# Nanobody substitutions against a Tudor domain protein from Aureimonas altamirensis

The surface covered by this nanobody was built from short strands and loops, with tryptophans and a glycine-rich turn beside a patch of aliphatic and charged side chains. It belonged to the hypervirulence associated protein TUDOR domain-containing protein of Aureimonas altamirensis, and the sequence used may be just one domain of it.

Target: MYRKGSKVTWTWGNGTAEGRVEEKFTEKVTRKIAGKSITRNADKDNPAYMVVQDDGAKALKSESELSKA

Starting nanobody: QVQLVESGGGSVQAGGSLRLSCAASGSVSSISFMGWFRQAPGKEREGVAALDVFLKLKYYADSVKGRFTVSLDNAKNTVYLQMNSLKPEDTALYYCAATRSEDIMDFRYGSGAYWGQGTQVTVSA

Folding the sequences together gives this model.
């Protein structure tokens, strides 16, 4: 659904975080981000994405957690 | 255990800017999120901005995106809210909050959070 460079959001109450897709995963993925291990159970129907904000902060998110910006 | 002290509130004309600060002290090493909430008269308290302390991910209410920026100085355990292009609708009591919960969704309502006493922001037309 999303390609590298796509602008996406994920929710926080009545607000969101925004970022751009950096990488897509279609299998279970674990990444160490700022010293924490974060896992998503990705597959071809619900892939996972590494998403980056303008200052370099990264999140690993499933497609189901994301919306188009 | 965690004390939050806000500063920087005040009165400003529409289009102006203010910078809020919130210094955290006490047992701060396991705080997961810090952020800003606001409550206008007759309205429910709402989230304004939040920052994941470890991942540095930033969250904003849709009404403030592009105008407000949240940031953190880890060395001082201080979170800031830079508020630009202020509107009368931004008039509210602004609260700093912090939580040890690792789920941002717990933080959106302030459940289990530590709270400051609030700082008033008033924006005149």
């Amino acid at each position: 659904m999303y390609r590298k460079g796509s602008k996406v959001t994920w929710t926080w109450g009545n607000g969101t975080a925004e970022g751009r897709v950096e990488e897509k995963f279609t299998e279970k993925v674990t990444r160490k981000i700022a010293g924490k291990s974060i896992t998503r159970n990705a597959d071809k129907d619900n892939p996972a994405y590494m998403v980056v904000q303008d200052d370099g902060a990264k999140a690993l998110k499933s497609e189901s957690e994301l919306s188009k910006a | 255990q965690v004390q939050l002290v806000e500063s920087g509130g005040g009165s400003v004309q529409a289009g102006g800017s203010l910078r809020l600060s919130c210094a955290a002290s006490g047992s701060v090493s396991s705080i997961s999120f810090m952020g800003w909430f606001r409550q206008a008269p007759g309205k429910e308290r709402e989230g304004v901005a939040a920052l994941d302390v470890f991942l540095k991910l930033k969250y904003y209410a849709d009404s403030v995106k592009g105008r407000f920026t949240v940031s953190l100085d880890n060395a001082k355990n201080t979170v800031y809210l830079q508020m630009n292009s202020l509107k009368p609708e931004d008039t509210a009591l602004y609260y700093c909050a912090a939580t040890r919960s690792e789920d941002i969704m717990d933080f959106r309502y302030g459940s289990g959070a530590y709270w400051g006493q609030g700082t008033q922001v008033t924006v005149s037309a």

All structures and effects here were computed from models of the binding interface, and none was measured. Each variant was built on the current lead and compared with it. Numbering runs sequentially along each chain, without an antibody scheme.

## The CDR2 and CDR3 face

The first variant combined Asp52Glu in CDR2 with Met105Glu in CDR3. The starting nanobody had no reliable docked position, so neither old residue had assignable contacts. Binding-wise, the variant was predicted to be improved, and it became the current lead. Glu105 hydrogen-bonded to the backbone of target Gly13, while Glu52 made no consistent contact. A carboxylate can accept backbone hydrogen bonds that methionine handles poorly, which may have anchored the loop, although the substitutions were not tested separately.

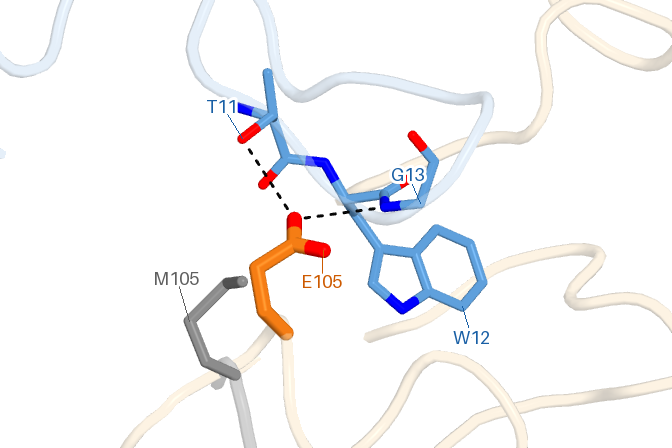
Met105Glu beside target Thr11, Trp12 and Gly13, with the old side chain gray, the new one orange and the target residues blue. The close-ups each come from a single predicted structure, whose polar contacts are dashed; only those that persist from model to model count as bonds in the text.

Tyr59Pro replaced a CDR2 tyrosine that hydrogen-bonded to target Trp10 and packed against Trp10, Trp12, Thr16 and Ala17. As a result, much of the predicted affinity was lost. The model could no longer place the nanobody with confidence. Proline lacks both the aromatic ring and the hydroxyl, and it may also have distorted the strand.

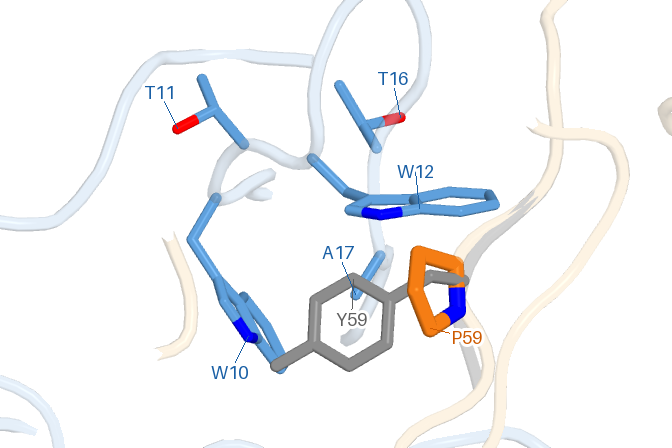
Tyr59Pro laid onto the earlier design's pose, with target Trp10, Trp12, Thr16 and Ala17.

Leu55Tyr and Ile104Leu changed residues resting on target Ile33 and Trp12, respectively. The pair was evaluated for predicted binding, and the call was strongly unfavorable. No dependable pose emerged. Tyrosine is bulkier than leucine, and leucine branches differently from isoleucine, so either could have spoiled a close fit.

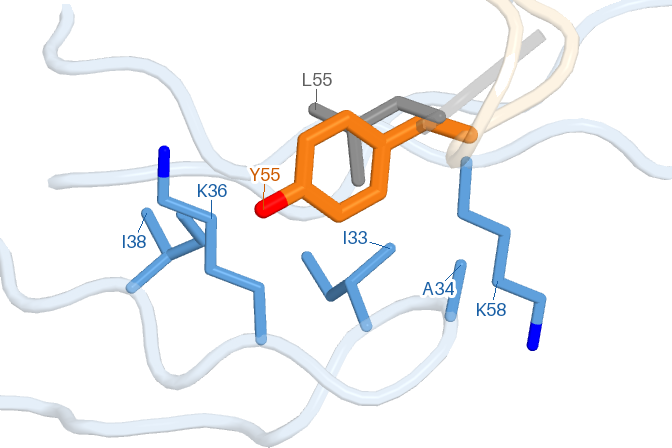
Leu55Tyr near target Ile33, Ala34 and Lys36.

Lys58Phe came with Glu105Gly. Lys58 had formed a salt bridge with target Asp55 and a backbone hydrogen bond to Gln53, while Glu105 bonded to the target's Gly13 backbone. With both substitutions, affinity was expected to decrease sharply. The docking became uncertain, plausibly because neither replacement could supply the old polar side-chain interaction.

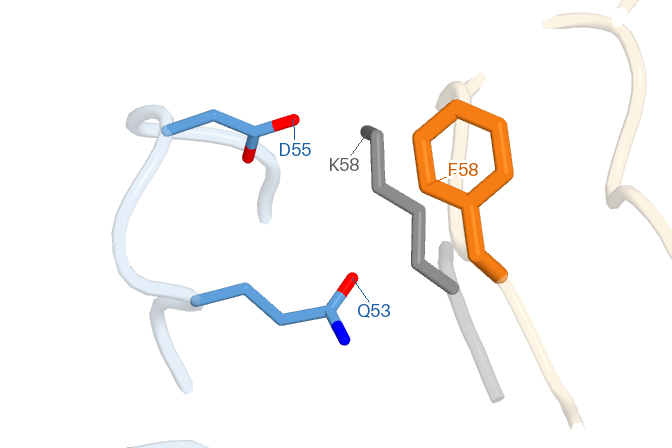
Lys58Phe beside target Gln53 and Asp55.

Leu55Val and Glu105Asn shortened the residues touching target Ile33 and the Gly13 backbone. Where both were made, modelled affinity slipped. There was no trustworthy pose to inspect, but either shorter side chain may have fallen short of its partner.

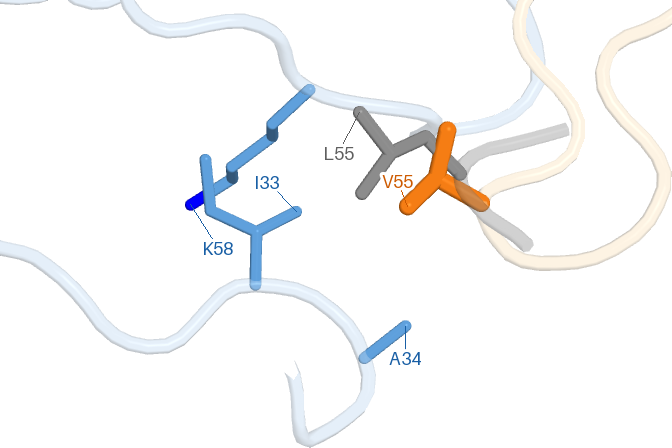
Leu55Val with target Ile33, Ala34 and Lys58.

## CDR2 along the target's strands

Tyr59Arg exchanged the ring lying against target Trp10, Trp12, Thr16 and Ala17 for a long, charged side chain. As far as predicted binding went, it was highly detrimental. The nanobody lost its defined placement. Arginine can stack on tryptophan and donate hydrogen bonds, but apparently could not stand in for tyrosine's rigid ring here.

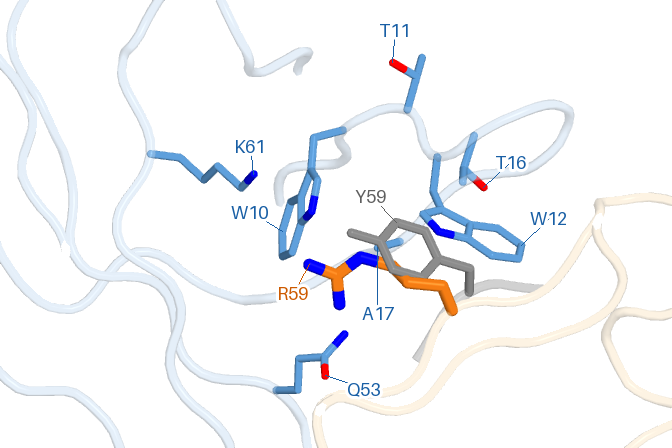
Tyr59Arg among target Trp10, Trp12, Thr16 and Ala17.

Leu55Val was then tried alone, again at the contact with target Ile33. This variant's predicted binding was impaired, and its pose was unresolved. The valine was therefore enough to cause a setback without Glu105Asn, perhaps because leucine's extra reach mattered.

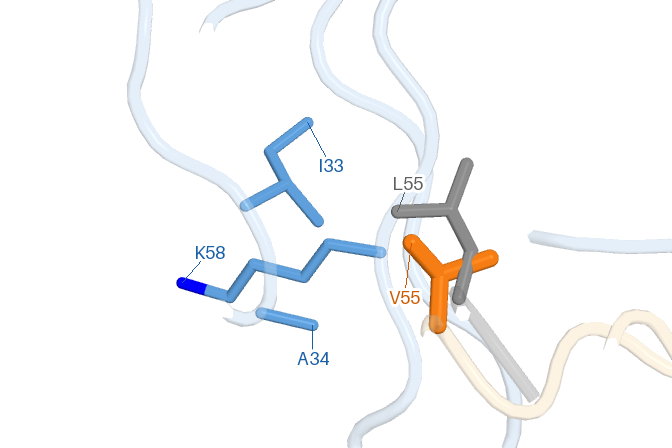
Leu55Val as a single substitution near target Ile33, Ala34 and Lys58.

Phe54Ile altered the neighboring CDR2 residue, whose ring had lain against target Lys36. As a result, a great deal of predicted affinity was gained, and this became the current lead. Ile54 only grazed target Ala34, so the contacts did not explain the gain. A smaller, beta-branched side chain might have let the loop settle more comfortably.

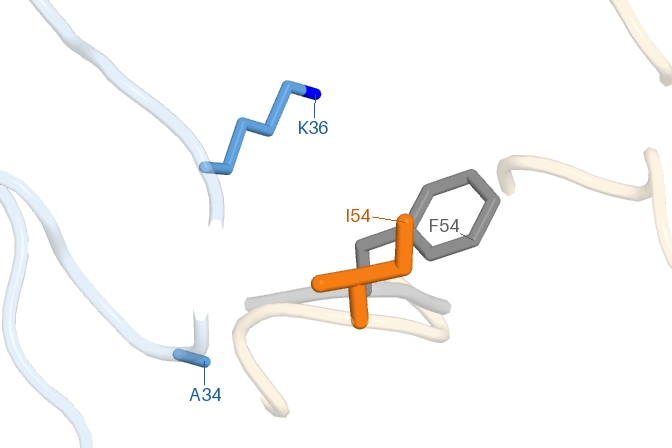
Phe54Ile beside target Ala34 and Lys36.

Leu57Ser was paired with Phe107Gly in CDR3. Leu57 had nestled among target Trp10, Gln53, Ala57, Lys58 and Ala59, whereas Phe107 only brushed target Trp12. The call on predicted binding was strongly unfavorable, with no convincing docked arrangement. Emptying the leucine's hydrophobic seat seemed a likely cause, though glycine could also have loosened CDR3.

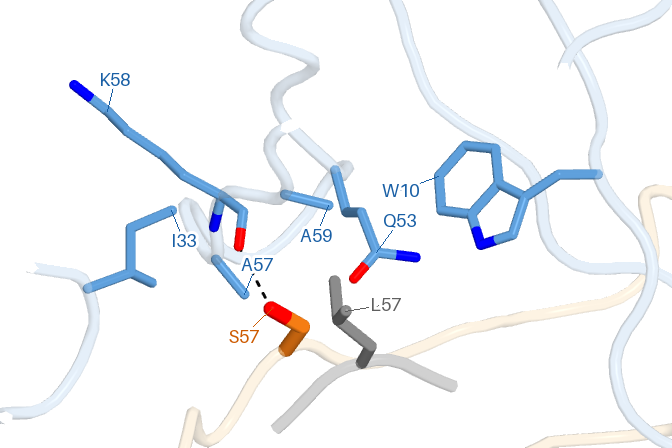
Leu57Ser among target Trp10, Gln53, Ala57, Lys58 and Ala59.

## Around target Trp12 and the adjoining turn

Glu105Pro and Arg108Phe both changed CDR3. Glu105 had packed on target Trp12 and bonded to the Gly13 backbone, and Arg108 had leaned on that same glycine. With this pair, affinity was expected to decrease. Pro105 still touched Trp12 but lost the hydrogen bond, and Phe108 lay against target Asn14 and Gly15. Binder Phe33 and Tyr109 gained contacts in this region, while Ala50 left target Trp12 and Leu57 left target Trp10 and Lys58. The nanobody seemed to have shifted toward the turn at the expense of CDR2 packing.

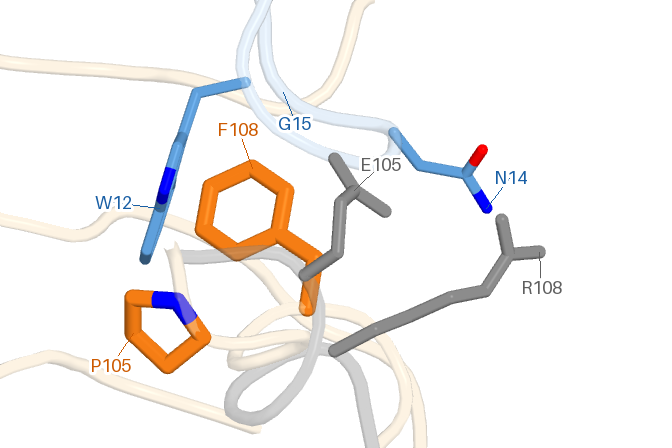
Arg108Phe and Glu105Pro with target Trp12, Asn14 and Gly15, the old binder laid onto the new pose.

Ala50Met and Tyr59Ser changed a small residue touching target Trp12 and the tyrosine spanning target Trp10, Trp12, Thr16 and Ala17. Where both were made, modelled affinity fell steeply. Met50 lay on target Gly13 and Asn14, and Ser59 bonded to the Trp12 backbone but did not reach Trp10. Binder Phe33, Glu52 and Leu57 picked up Trp12 contacts, with Leu57 giving up target Trp10, Gln53 and Lys58. The interface apparently rearranged around Trp12, and the new contacts did not compensate.

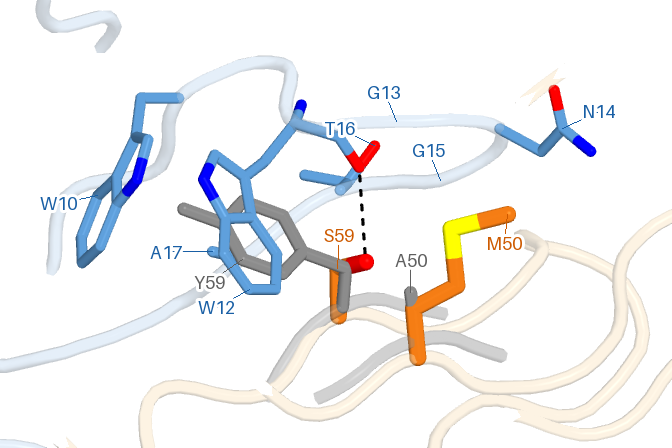
Tyr59Ser and Ala50Met along target Trp10, Trp12 and Gly13 through Ala17.

Ile104Val and Arg108Asp replaced residues packed on target Trp12 and Gly13, respectively. As far as predicted binding went, the pair was beneficial, and it was carried forward in the current lead. Val104 kept the Trp12 contact, Asp108 hardly touched Gly13, and binder Leu55 now reached target Lys36 as well. Trimming these side chains may have allowed closer seating, or the added negative charge may have suited a lysine-rich target. Neither substitution could be credited individually.

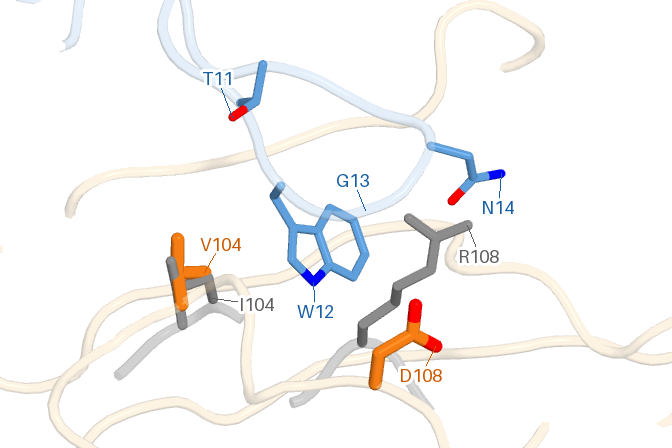
Ile104Val and Arg108Asp near target Thr11, Trp12, Gly13 and Asn14.

Tyr59His was combined with Glu105Arg. Tyr59 still held its site by target Trp10, and Glu105 by now packed on target Thr11 and Trp12, hydrogen-bonding to Thr11 and the backbones of Trp12 and Gly13. Binding-wise, the variant was predicted to be severely impaired. It had no settled pose. Histidine offers a smaller, more polar ring, and arginine turns a hydrogen-bond acceptor into a donor, so both anchors may have suffered.

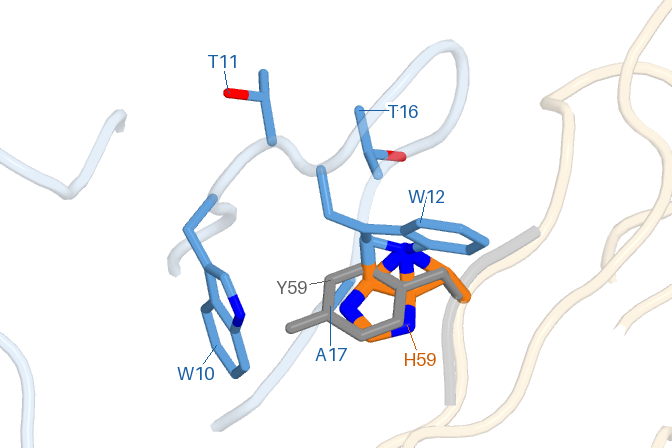
Tyr59His with target Trp10, Trp12, Thr16 and Ala17.

Thr99Leu enlarged a CDR3 residue with no persistent target contact. As a result, predicted affinity was lost by a wide margin. Leu99 packed on target Trp12, as did binder Phe33 and Phe107, and Tyr59 gained target Thr11. However, framework Phe37 lost Trp12, Leu55 lost target Lys36, and framework Lys65 lost its hydrogen bond to target Thr16. The extra bulk probably pushed the tryptophan out of its previous seat.

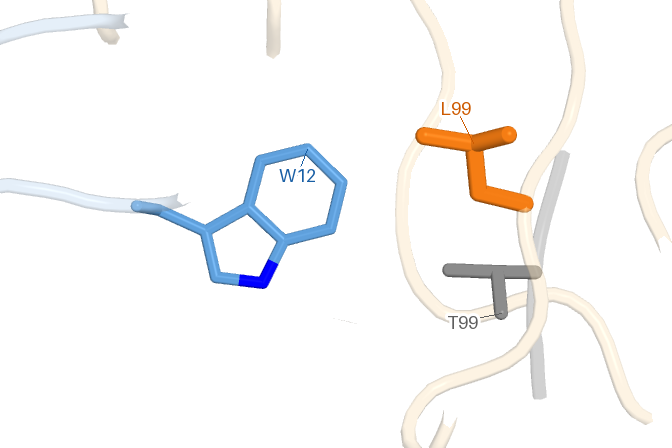
Thr99Leu beside target Trp12.

## The Ile33 and Lys36 edge and the tryptophan face

Leu55His and Phe107Ser replaced a leucine packed on target Ile33 and Lys36 and a phenylalanine skimming target Trp12. The call on their predicted effect was strongly unfavorable. The model found no secure placement. Both exchanged hydrophobic side chains for polar ones, and histidine may have been a poor match for the aliphatic surface.

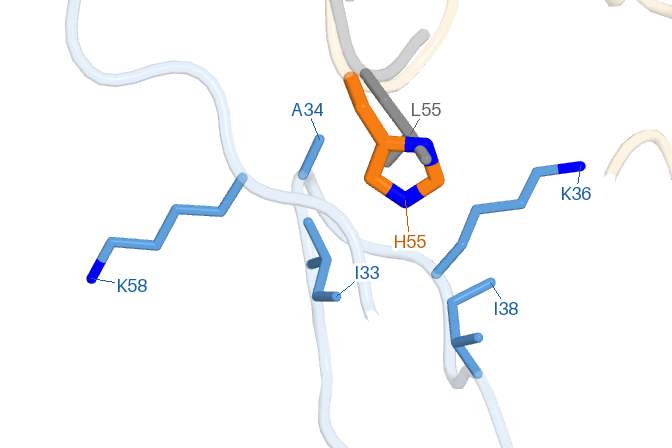
Leu55His near target Ile33, Ala34 and Lys36.

Ile54Asp came with Val104Leu. In the current lead, Ile54 rested on target Lys36 and Val104 on target Trp12. With these substitutions, affinity was expected to decrease greatly. Both contacts survived, and Asp54 even added a salt bridge with Lys36. Yet Leu55 lost that lysine, and Glu105 lost its Trp12 packing and its hydrogen bond to target Thr11. An exposed salt bridge may barely repay its desolvation cost, and Leu104 may have displaced its neighbor Glu105.

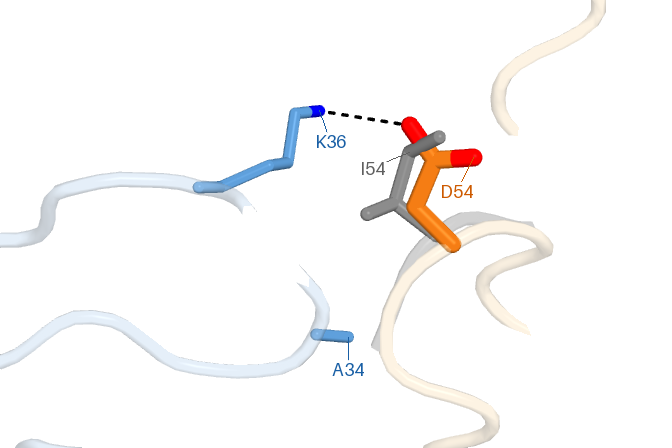
Ile54Asp with target Ala34 and Lys36.

Tyr59Ser was paired with Asp108Tyr, changing the ring against target Trp10, Trp12, Thr16 and Ala17 and an aspartate at the fringe of target Gly13. Where both were made, modelled affinity dropped sharply, and the docking was indeterminate. Losing Tyr59 was the likelier cause given its history, although renewed bulk at 108 could have contributed.

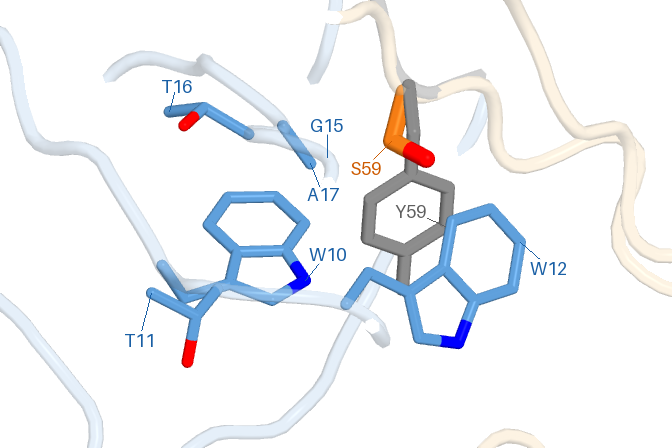
Tyr59Ser facing target Trp10, Trp12, Gly15, Thr16 and Ala17.

Ile54Glu and Leu57Trp replaced the isoleucine on target Lys36 and the leucine enclosed by target Trp10, Gln53, Ala57, Lys58 and Ala59. As far as predicted binding went, they were highly detrimental. No credible pose remained. Tryptophan may have overfilled the leucine's site, and any attraction between Glu54 and Lys36 did not rescue the pair.

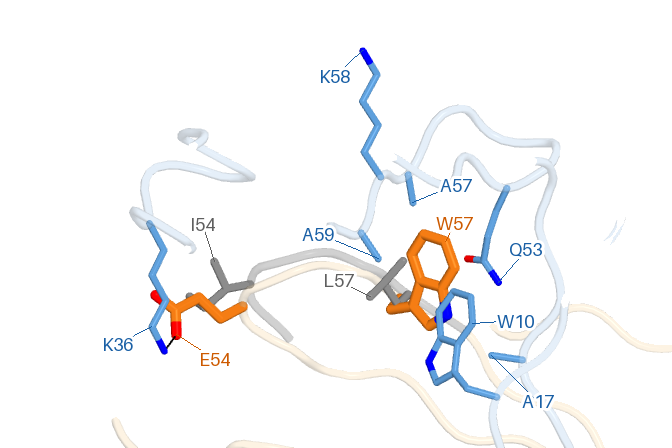
Leu57Trp and Ile54Glu near target Trp10, Lys36, Gln53, Ala57, Lys58 and Ala59.

## The whole interface

The best design carried Asp52Glu, Phe54Ile, Ile104Val, Met105Glu and Arg108Asp. Its predicted binding was far better than the starting nanobody's, with moderate confidence in the modelled interface.

Final nanobody: QVQLVESGGGSVQAGGSLRLSCAASGSVSSISFMGWFRQAPGKEREGVAALEVILKLKYYADSVKGRFTVSLDNAKNTVYLQMNSLKPEDTALYYCAATRSEDVEDFDYGSGAYWGQGTQVTVSA

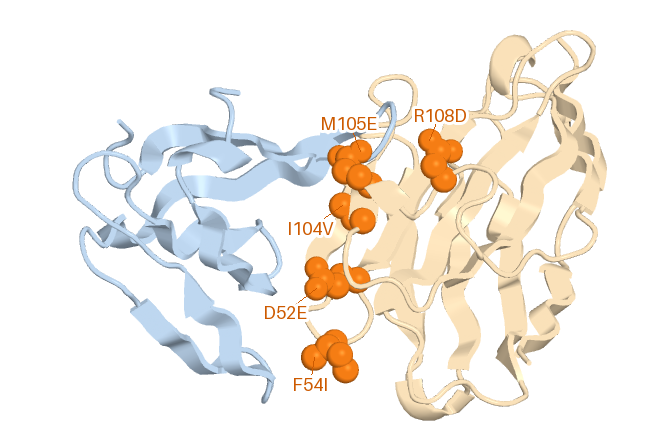
The final complex, with the target pale blue, the binder pale orange and side chains differing from the start shown as orange spheres.

The predictions favored a closely fitted hydrophobic seat for target Trp12, formed by binder Phe37, Ala50, Tyr59 and Val104. Tyr59 also engaged target Trp10, and every variant replacing it fared far worse. Beside that seat, glutamate at 105 suited target Thr11 and the backbone of the turn. Along CDR2, the preference was for aliphatic side chains: isoleucine at 54 against target Lys36, leucine at 55 against Ile33 and Lys36, and leucine at 57 between Trp10 and the strand bearing Ala57 to Ala59.

Polar contacts lined the rim, with salt bridges from binder Lys58 to target Asp55 and from binder Glu102 to target Lys36. Framework Gly47, Tyr60 and Lys65 added hydrogen bonds to target Asn14 or Thr16, though these residues and Glu102 were never varied.

The models argued against replacing Tyr59, shortening Leu55 or enlarging Thr99. With less certainty, because the substitutions came in pairs, they also disfavored leucine at 104, acids at 54, resizing Leu57 and removing Lys58, Glu105 or Phe107. Overall, they favored compact side chains that preserved the existing fit over new contacts that displaced it.